A binder at this site has to satisfy several kinds of chemistry at once. The target, a bacterial stress-response A/B barrel domain-containing protein, presents alanine-rich helical surfaces beside acidic side chains, and nearby a cluster of aromatic and polar groups. Covering the nonpolar parts pays only if the polar groups that lose water find new partners. All structures and outcomes here come from computation, not experiment.

Target sequence: MTLARKHAAQIALGAAIFAAGIAAGSLHARSAAVQNRFGQPKTVLHVVVYKFKDNVSNYDREKAINGIKDMAGKIPGIKSVWLKTARNQIKDFSGVYAIEFTSAEAAADYAESPVHEAWSKTWQEQRENSLSFQVTNH

The starting design is a 74-residue, three-helix minibinder: SEELEREIIAALDALADEFVANADIPRSQEEKARILQRLADAEPIFESLSPKIGAAFKKLHKIVRWLFRLQDEQ

This is the structural model for those sequences.
């Protein structure tokens, strides 16, 4: 092992200790997982409850929601897309959609995607308000 | 060595998993900014070790940026 490679290995160990130190500062003790018969996938479920501005036509509302499907078809790492609000019990909101990502990385990629950004420009002009959640079993 | 590289990648992936698993732990905006800055500062160091290590670190950094976003995502 050359001196440069030994020095690089020591730097790599120091960087790994640095990264572990960040993790240790964020960790808490955990109880043993309770076994259950339901699947708890390590996917990420992105849920958005939204309200359209009053002046947005039904045609434009449907176009916006269908645009989510078109956007999702261009973005890797999406497992499922849920677009139809079957029953709305939340006052002052128009509906809800959900996108399930295969991983946290896929969800992060979506957030930074130019395809998502392009869709979002029209969405932001039509949306009055929204609440969003990311749910996982990691 | 290849073994060391694999161990570093596994540690980085495990750290990303721990950040996601602990995302509900409250953090101040100052602490979030501090963590993001340390990750940004460390990224070129990990990239210099190997392309695979660099990719694993970029994945970790991207996930932490996503977890710490200040505005609602659609």
């Amino acid at each position: 092992m050359t001196l440069a490679r030994k020095h690089a290995a020591q730097i790599a160990l120091g960087a790994a200790i640095f990264a572990a130190g960040i993790a240790a500062g964020s960790l808490h003790a955990r109880s043993a997982a309770v076994q259950n018969r339901f699947g708890q996938p390590k996917t990420v479920l992105h849920v958005v409850v939204y309200k359209f501005k009053d002046n947005v036509s039904n045609y434009d509302r449907e176009k916006a929601i269908n645009g989510i499907k078109d956007m999702a078809g261009k973005i890797p790492g999406i497992k499922s897309v849920w677009l139809k609000t079957a029953r709305n019990q939340i006052k002052d909101f128009s509906g809800v959609y959900a996108i399930e990502f295969t991983s946290a990385e896929a969800a992060a990629d979506y957030a930074e995607s130019p395809v998502h950004e392009a869709w979002s420009k029209t969405w932001q002009e039509q949306r009055e308000n929204s609440l969003s959640f990311q749910v996982t079993n990691h | 060595s290849e073994e060391l590289e694999r161990e570093i990648i596994a540690a980085l992936d495990a750290l990303a998993d721990e950040f996601v698993a602990n995302a509900d732990i409250p953090r101040s905006q100052e602490e979030k900014a501090r963590i993001l800055q340390r990750l940004a500062d460390a990224e070129p160091i990990f990239e210099s070790l190997s392309p695979k290590i660099g990719a694993a670190f970029k994945k970790l950094h991207k996930i932490v940026r996503w977890l710490f976003r200040l505005q609602d995502e659609q």

Each step makes substitutions in the incumbent, the best binder design so far. The residues they touch are the target's.

## Step 1: positions 20, 21 and 38

Val20→Phe and Ala21→Asn alter the binder's first helix, and Arg38→Leu its second. Val20 rests on the target's His138, Ala21 grazes Arg30 and His138, and Arg38 lies against Phe18. The variant scores below the incumbent. It has no reliable modelled pose, so the cause cannot be traced.

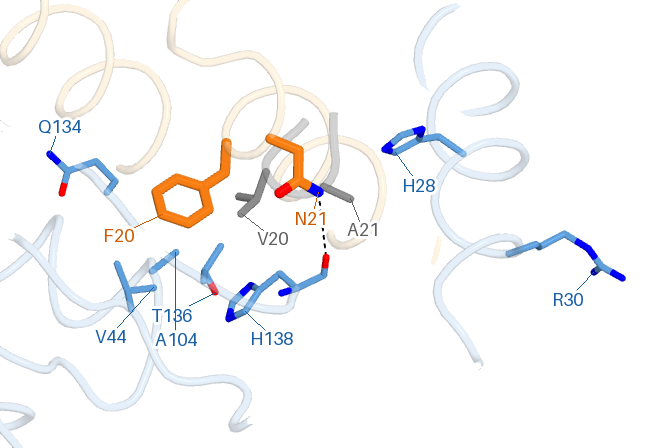
Val20→Phe and Ala21→Asn near the target's Arg30 and His138, with old side chains gray, new ones orange and target residues blue. The close-ups each come from a single predicted structure, whose polar contacts are dashed; some don't hold up in repeat predictions, and the text doesn't count them.

## Step 2: positions 49 and 59

Leu49→Lys replaces a nonpolar contact with the target's Ala12, and Lys59→Phe replaces a residue lying against Glu105. Computed binding goes down sharply, and no trustworthy pose emerges. Charge beside alanine and a ring beside glutamate are both plausible mismatches.

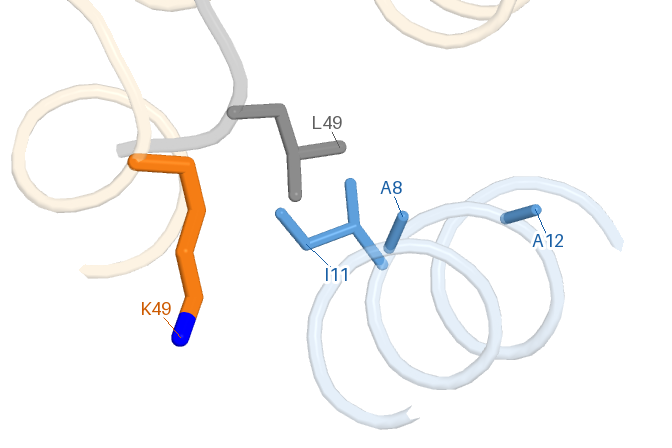
Leu49→Lys with the target's Ala8, Ile11 and Ala12.

## Step 3: positions 20, 22 and 74

Val20→Asn, Asn22→Tyr and Gln74→Arg come together. Val20 touches the target's His138, while Asn22 skims Leu27 and Arg30. Gln74, the binder's last residue, hydrogen-bonds through its backbone to His46, Tyr110 and His116, also bonds to Trp123 and Ser130, and nestles against Trp119, Trp123 and Arg127.

The variant is expected to be a much weaker binder, and its placement is uncertain. Repulsion between the new arginine and the target's Arg127 may contribute.

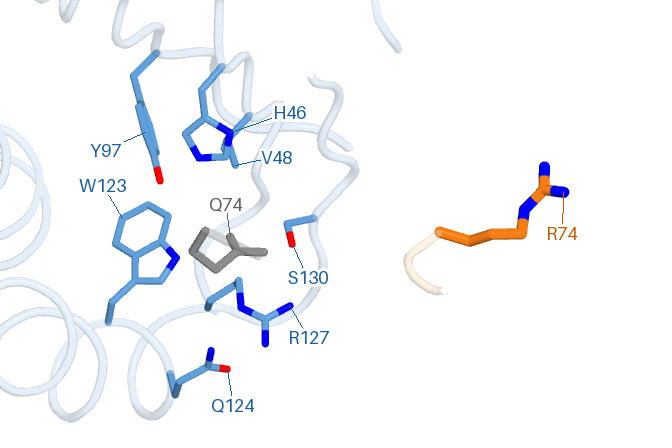
Gln74→Arg laid onto the earlier design's pose, with the target's His46, Trp123, Arg127 and Ser130.

## Step 4: positions 27, 38 and 72

The substitutions are Arg27→Tyr, Arg38→Leu and Asp72→Asn. The arginines lean on the target's Ser26 and Phe18 respectively, and Asp72 brushes Ser130 and Ser132. The set is predicted to destabilize the complex. Tyr27 finds no lasting partner, Leu38 meets Ile17, and Asn72 grazes Ser130. The binder shifts and loses contacts with Ala12, Ala19 and Ala111, which may explain the drop.

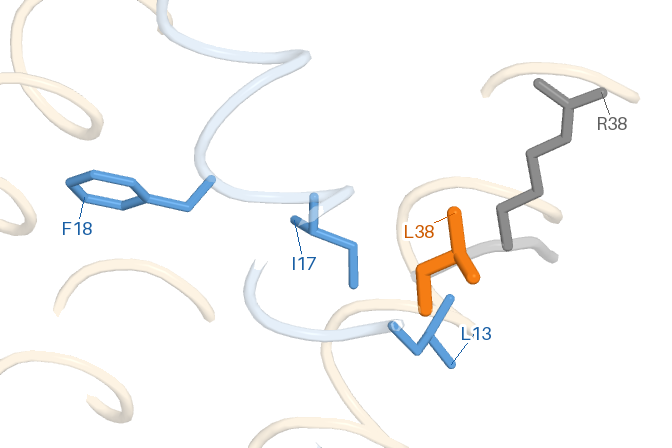
Arg38→Leu with the target's Leu13, Ile17 and Phe18.

## Step 5: position 39

Leu39→Phe enlarges a second-helix residue that has no consistent target contact. Computed binding is essentially unchanged, and the starting design remains the incumbent. The ring only skims the target's Phe18 and Ile22, probably covering too little surface to matter.

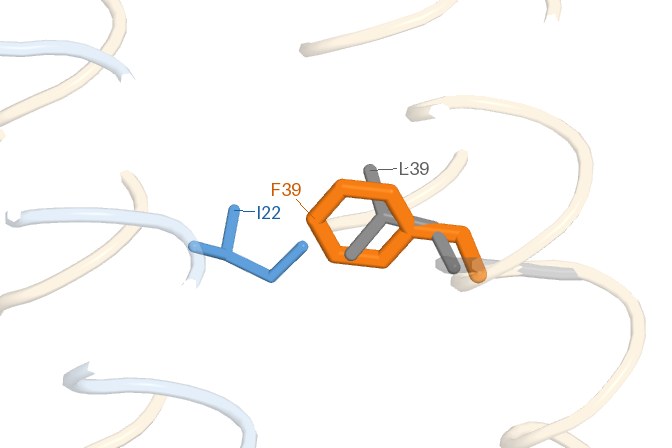
Leu39→Phe beside the target's Ile22.

## Step 6: positions 7 and 65

Glu7→Arg changes a residue without a steady partner, while Arg65→Tyr gives up a salt bridge from the third helix to the target's Glu112. The pair scores above the incumbent, and both are carried forward.

Arg7 still has no partner, and Tyr65 only grazes Glu112. Elsewhere, the binder's Leu39 and Phe46 settle on Phe18 and its Leu15 on Ile22, while other contacts lapse. The local contacts do not explain the gain, but the salt bridge appears dispensable.

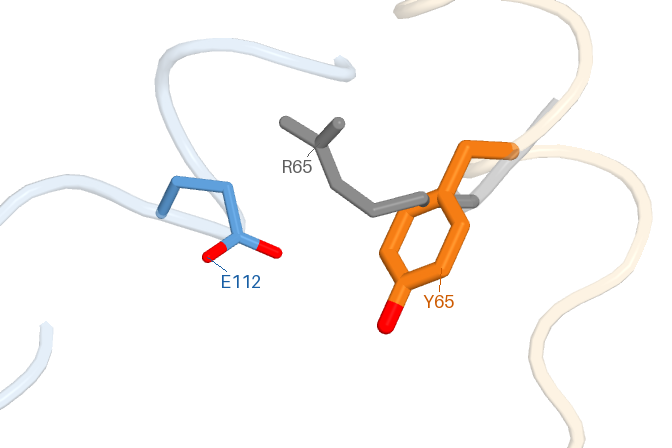
Arg65→Tyr beside the target's Glu112.

## Step 7: position 73

Glu73→Tyr alters the binder's tail, where the glutamate rests on the target's His46 and Ala111 and makes a backbone hydrogen bond to Ser132. This substitution is predicted to boost binding and joins the incumbent. Tyrosine keeps those contacts and adds Tyr110, His116 and Gln134. A broad ring likely fills this partly aromatic surface better than a carboxylate, which is costly to strip of water.

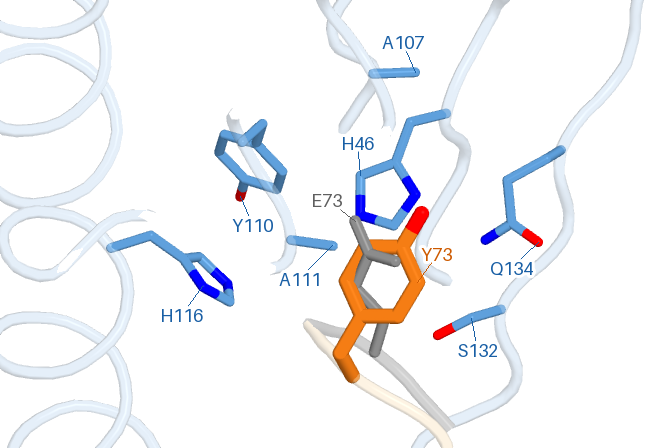
Glu73→Tyr among the target's His46, Tyr110, Ala111, His116 and Gln134.

## Step 8: positions 49, 73 and 74

Leu49→Val shortens a residue now touching the target's Ile11, Tyr73→Leu removes the new ring, and Gln74→Glu adds charge beside Trp123 and Arg127. Computed binding goes down. Val49 loses its contact, and Leu73 no longer reaches His116 or Gln134. Glu74 forms a salt bridge with Arg127 but loses His116 and Trp119. Lost packing may outweigh the new charge pair.

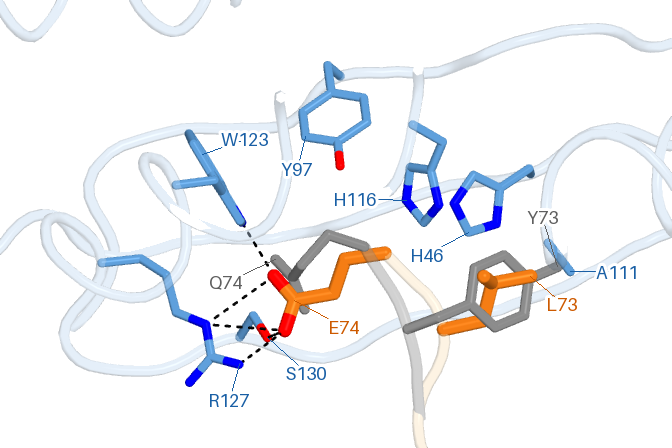
Gln74→Glu and Tyr73→Leu with the target's His46, His116, Trp123 and Arg127.

## Step 9: positions 18, 38 and 66

Glu18→Gln neutralizes the salt-bridge partner of the target's Arg30, Arg38→Leu replaces a contact with Ile22, and Trp66→Ile shrinks a residue covering Val44, Ala107, Ala108 and Gln134. The variant scores far below the incumbent and yields no dependable pose. Isoleucine may be too small for that patch, though the other substitutions could contribute.

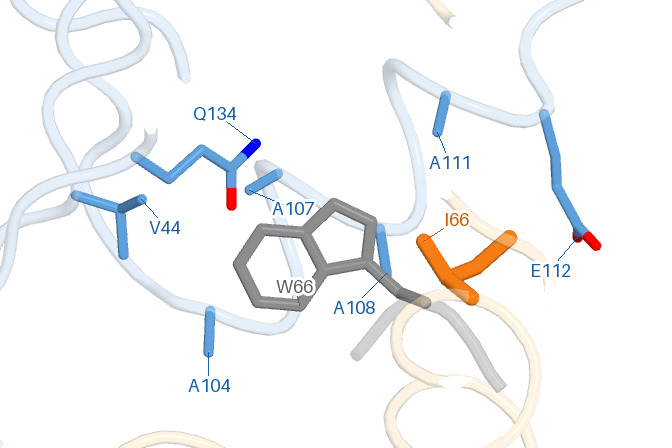
Trp66→Ile with the target's Val44, Ala107, Ala108 and Gln134.

## Step 10: position 8

Ile8→Thr makes a first-helix residue smaller and more polar; in the incumbent it has no steady target contact. The variant scores about level and is not adopted. Threonine merely brushes the target's Leu13, suggesting a peripheral position.

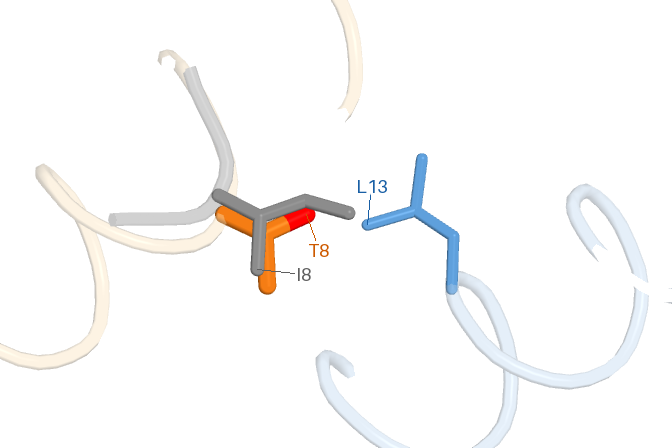
Ile8→Thr beside the target's Leu13.

## Step 11: positions 38, 72 and 74

Arg38→Leu, Asp72→Asn and Gln74→Glu are combined. Arg38 touches the target's Ile22, Asp72 has no regular partner, and Gln74 sits among Trp119, Trp123 and Arg127. Together they are predicted to stabilize the complex, and all are kept.

Leu38 and Asn72 make no steady contact. Glu74 retains most of the hydrogen bonding and forms a salt bridge with Arg127, this time with Tyr73 in place. That charge pair is the likeliest reason, though it is not isolated. Each substitution appeared earlier in a lower-scoring variant, so a group's result need not condemn its members.

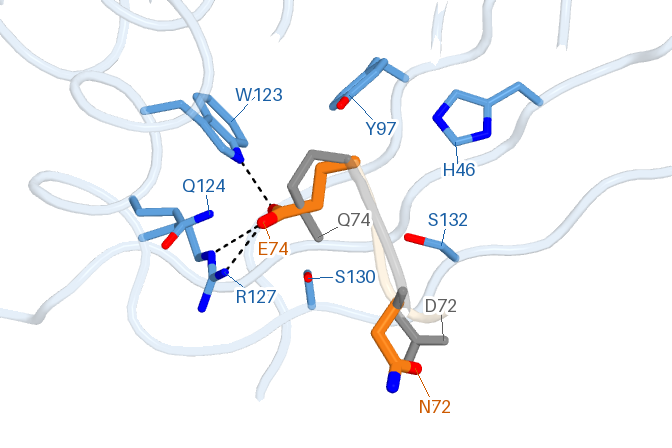
Gln74→Glu and Asp72→Asn with the target's Trp123, Arg127, Ser130 and Ser132.

## Step 12: positions 18 and 73

Glu18→Gln removes the charge paired with the target's Arg30, and Tyr73→Arg replaces the ring against His46, Tyr110, Ala111 and His116. The expected result is a weaker binder. Gln18 only grazes Ser26 and Arg30. Arg73 gains a salt bridge to Glu117 but abandons the ring's packing, a trade that apparently fails to cover the combined losses.

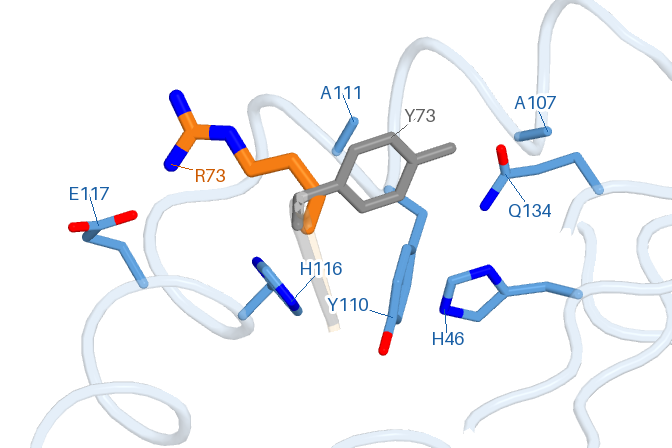
Tyr73→Arg with the target's His46, Tyr110, His116 and Glu117.

## Step 13: positions 57 and 66

Phe57→Ala trims a residue with no steady target contact, and Trp66→Phe reduces the ring spanning the target's Val44, Ala104, Ala107, Ala108 and Gln134. The pair is predicted to diminish binding greatly. Phe66 holds Ala107 and Ala108 and adds Ala111, but loses the rest. The smaller ring probably underfills the patch, and removing Phe57 may also loosen the binder's own fold.

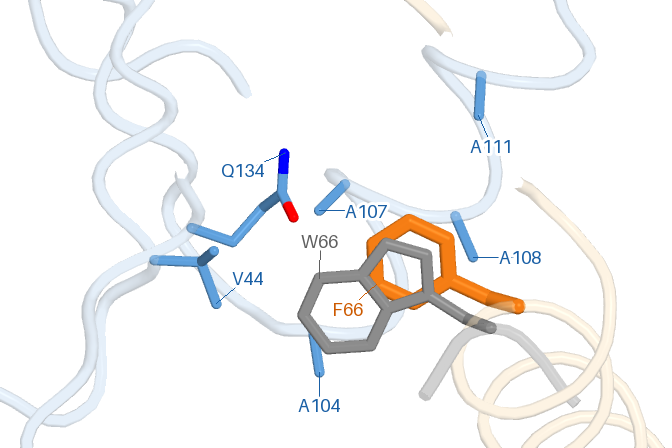
Trp66→Phe with the target's Val44, Ala104, Ala107, Ala108 and Gln134.

## Step 14: positions 25 and 74

Ile25→Phe changes a loop residue resting on the target's His28, and Glu74→Arg reverses the charge facing Arg127. Computed binding goes down steeply. Phe25 has no stable contact, Arg74 keeps only a backbone bond to His46, and the pose shifts. Like charges probably drive the tail from its pocket, consistent with step 3.

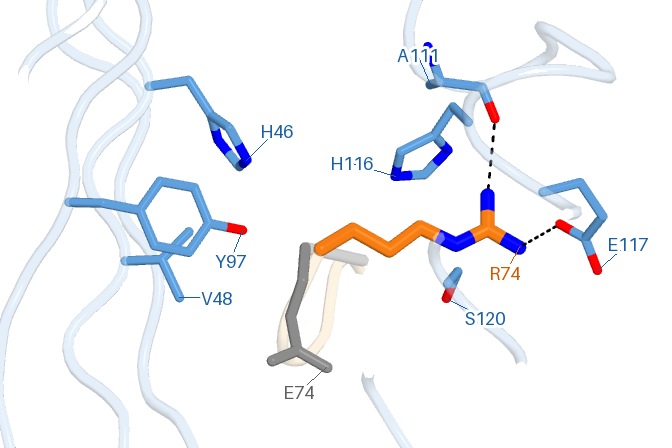
Glu74→Arg with the target's His46, Tyr97 and His116.

## Step 15: position 62

Lys62→Arg conserves charge where the lysine lies along the target's Ala108 and forms salt bridges with Glu105 and Asp109. The variant scores below the incumbent. Arginine retains only the bridge to Asp109, suggesting that its wide, flat tip fits between the acids less well than lysine's compact amine.

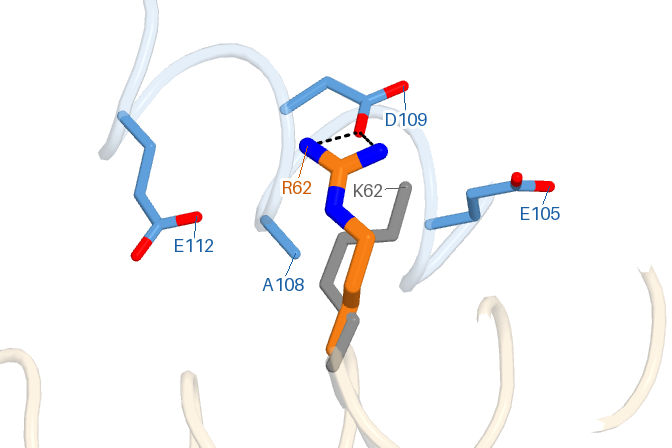
Lys62→Arg with the target's Glu105, Ala108 and Asp109.

## Step 16: positions 65 and 74

Tyr65→Arg restores the original residue where tyrosine skims the target's Glu112, and Glu74→Lys replaces the partner of Arg127. The combination is predicted to destabilize the complex severely. Arg65 regains its salt bridge, but the binder shifts. Lys74 loses His46, Arg127 and Ser130, and the binder's Tyr73 loses its bond to Ser132. Again, positive charge at the terminus is the likely problem.

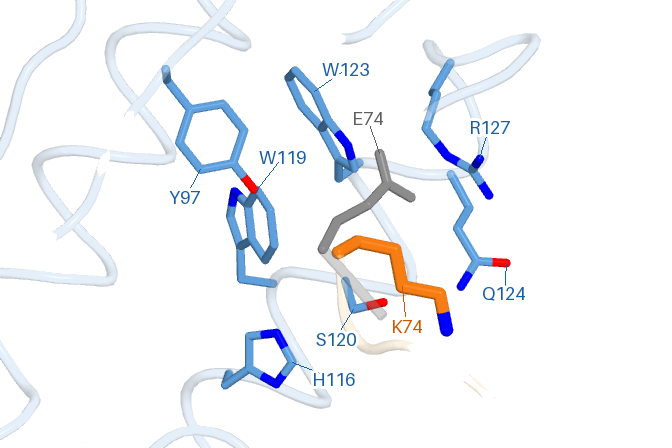
Glu74→Lys with the target's Trp119, Trp123, Gln124 and Arg127.

## What this target wants

The best design comes from step 11 and carries Glu7→Arg, Arg38→Leu, Arg65→Tyr, Asp72→Asn, Glu73→Tyr and Gln74→Glu. It scores far above the start, with a confidently predicted interface.

Final sequence: SEELERRIIAALDALADEFVANADIPRSQEEKARILQLLADAEPIFESLSPKIGAAFKKLHKIVYWLFRLQNYE

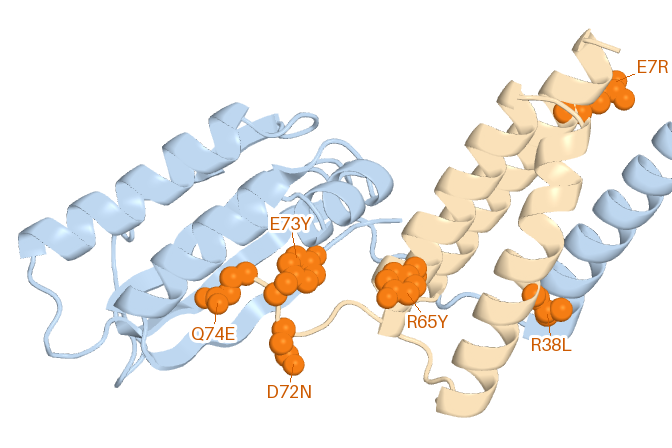
The final complex, with the target pale blue, the binder pale orange and side chains that differ from the start as orange spheres.

The predictions favor an interface carried by the binder's third helix and tail. Position 62 suits lysine, bridging the target's Glu105 and Asp109. Position 66 appears to need tryptophan's breadth over Val44 and the neighboring alanines. Position 73 favors tyrosine against His46, Tyr110 and His116, the only gain traced to a single substitution. Position 74 seems best as glutamate, hydrogen-bonded in the aromatic pocket and paired with Arg127. Further off, the binder's Glu18 pairs with Arg30, while its Leu15 and Phe46 cover Ile22 and Phe18.

The predictions argue against positive charge at 74, smaller side chains at 66, loss of the ring at 73 and arginine at 62, though only the last was tested alone. Here a salt bridge seems worthwhile when it preserves the surrounding packing and hydrogen bonds, and a poor substitute for them.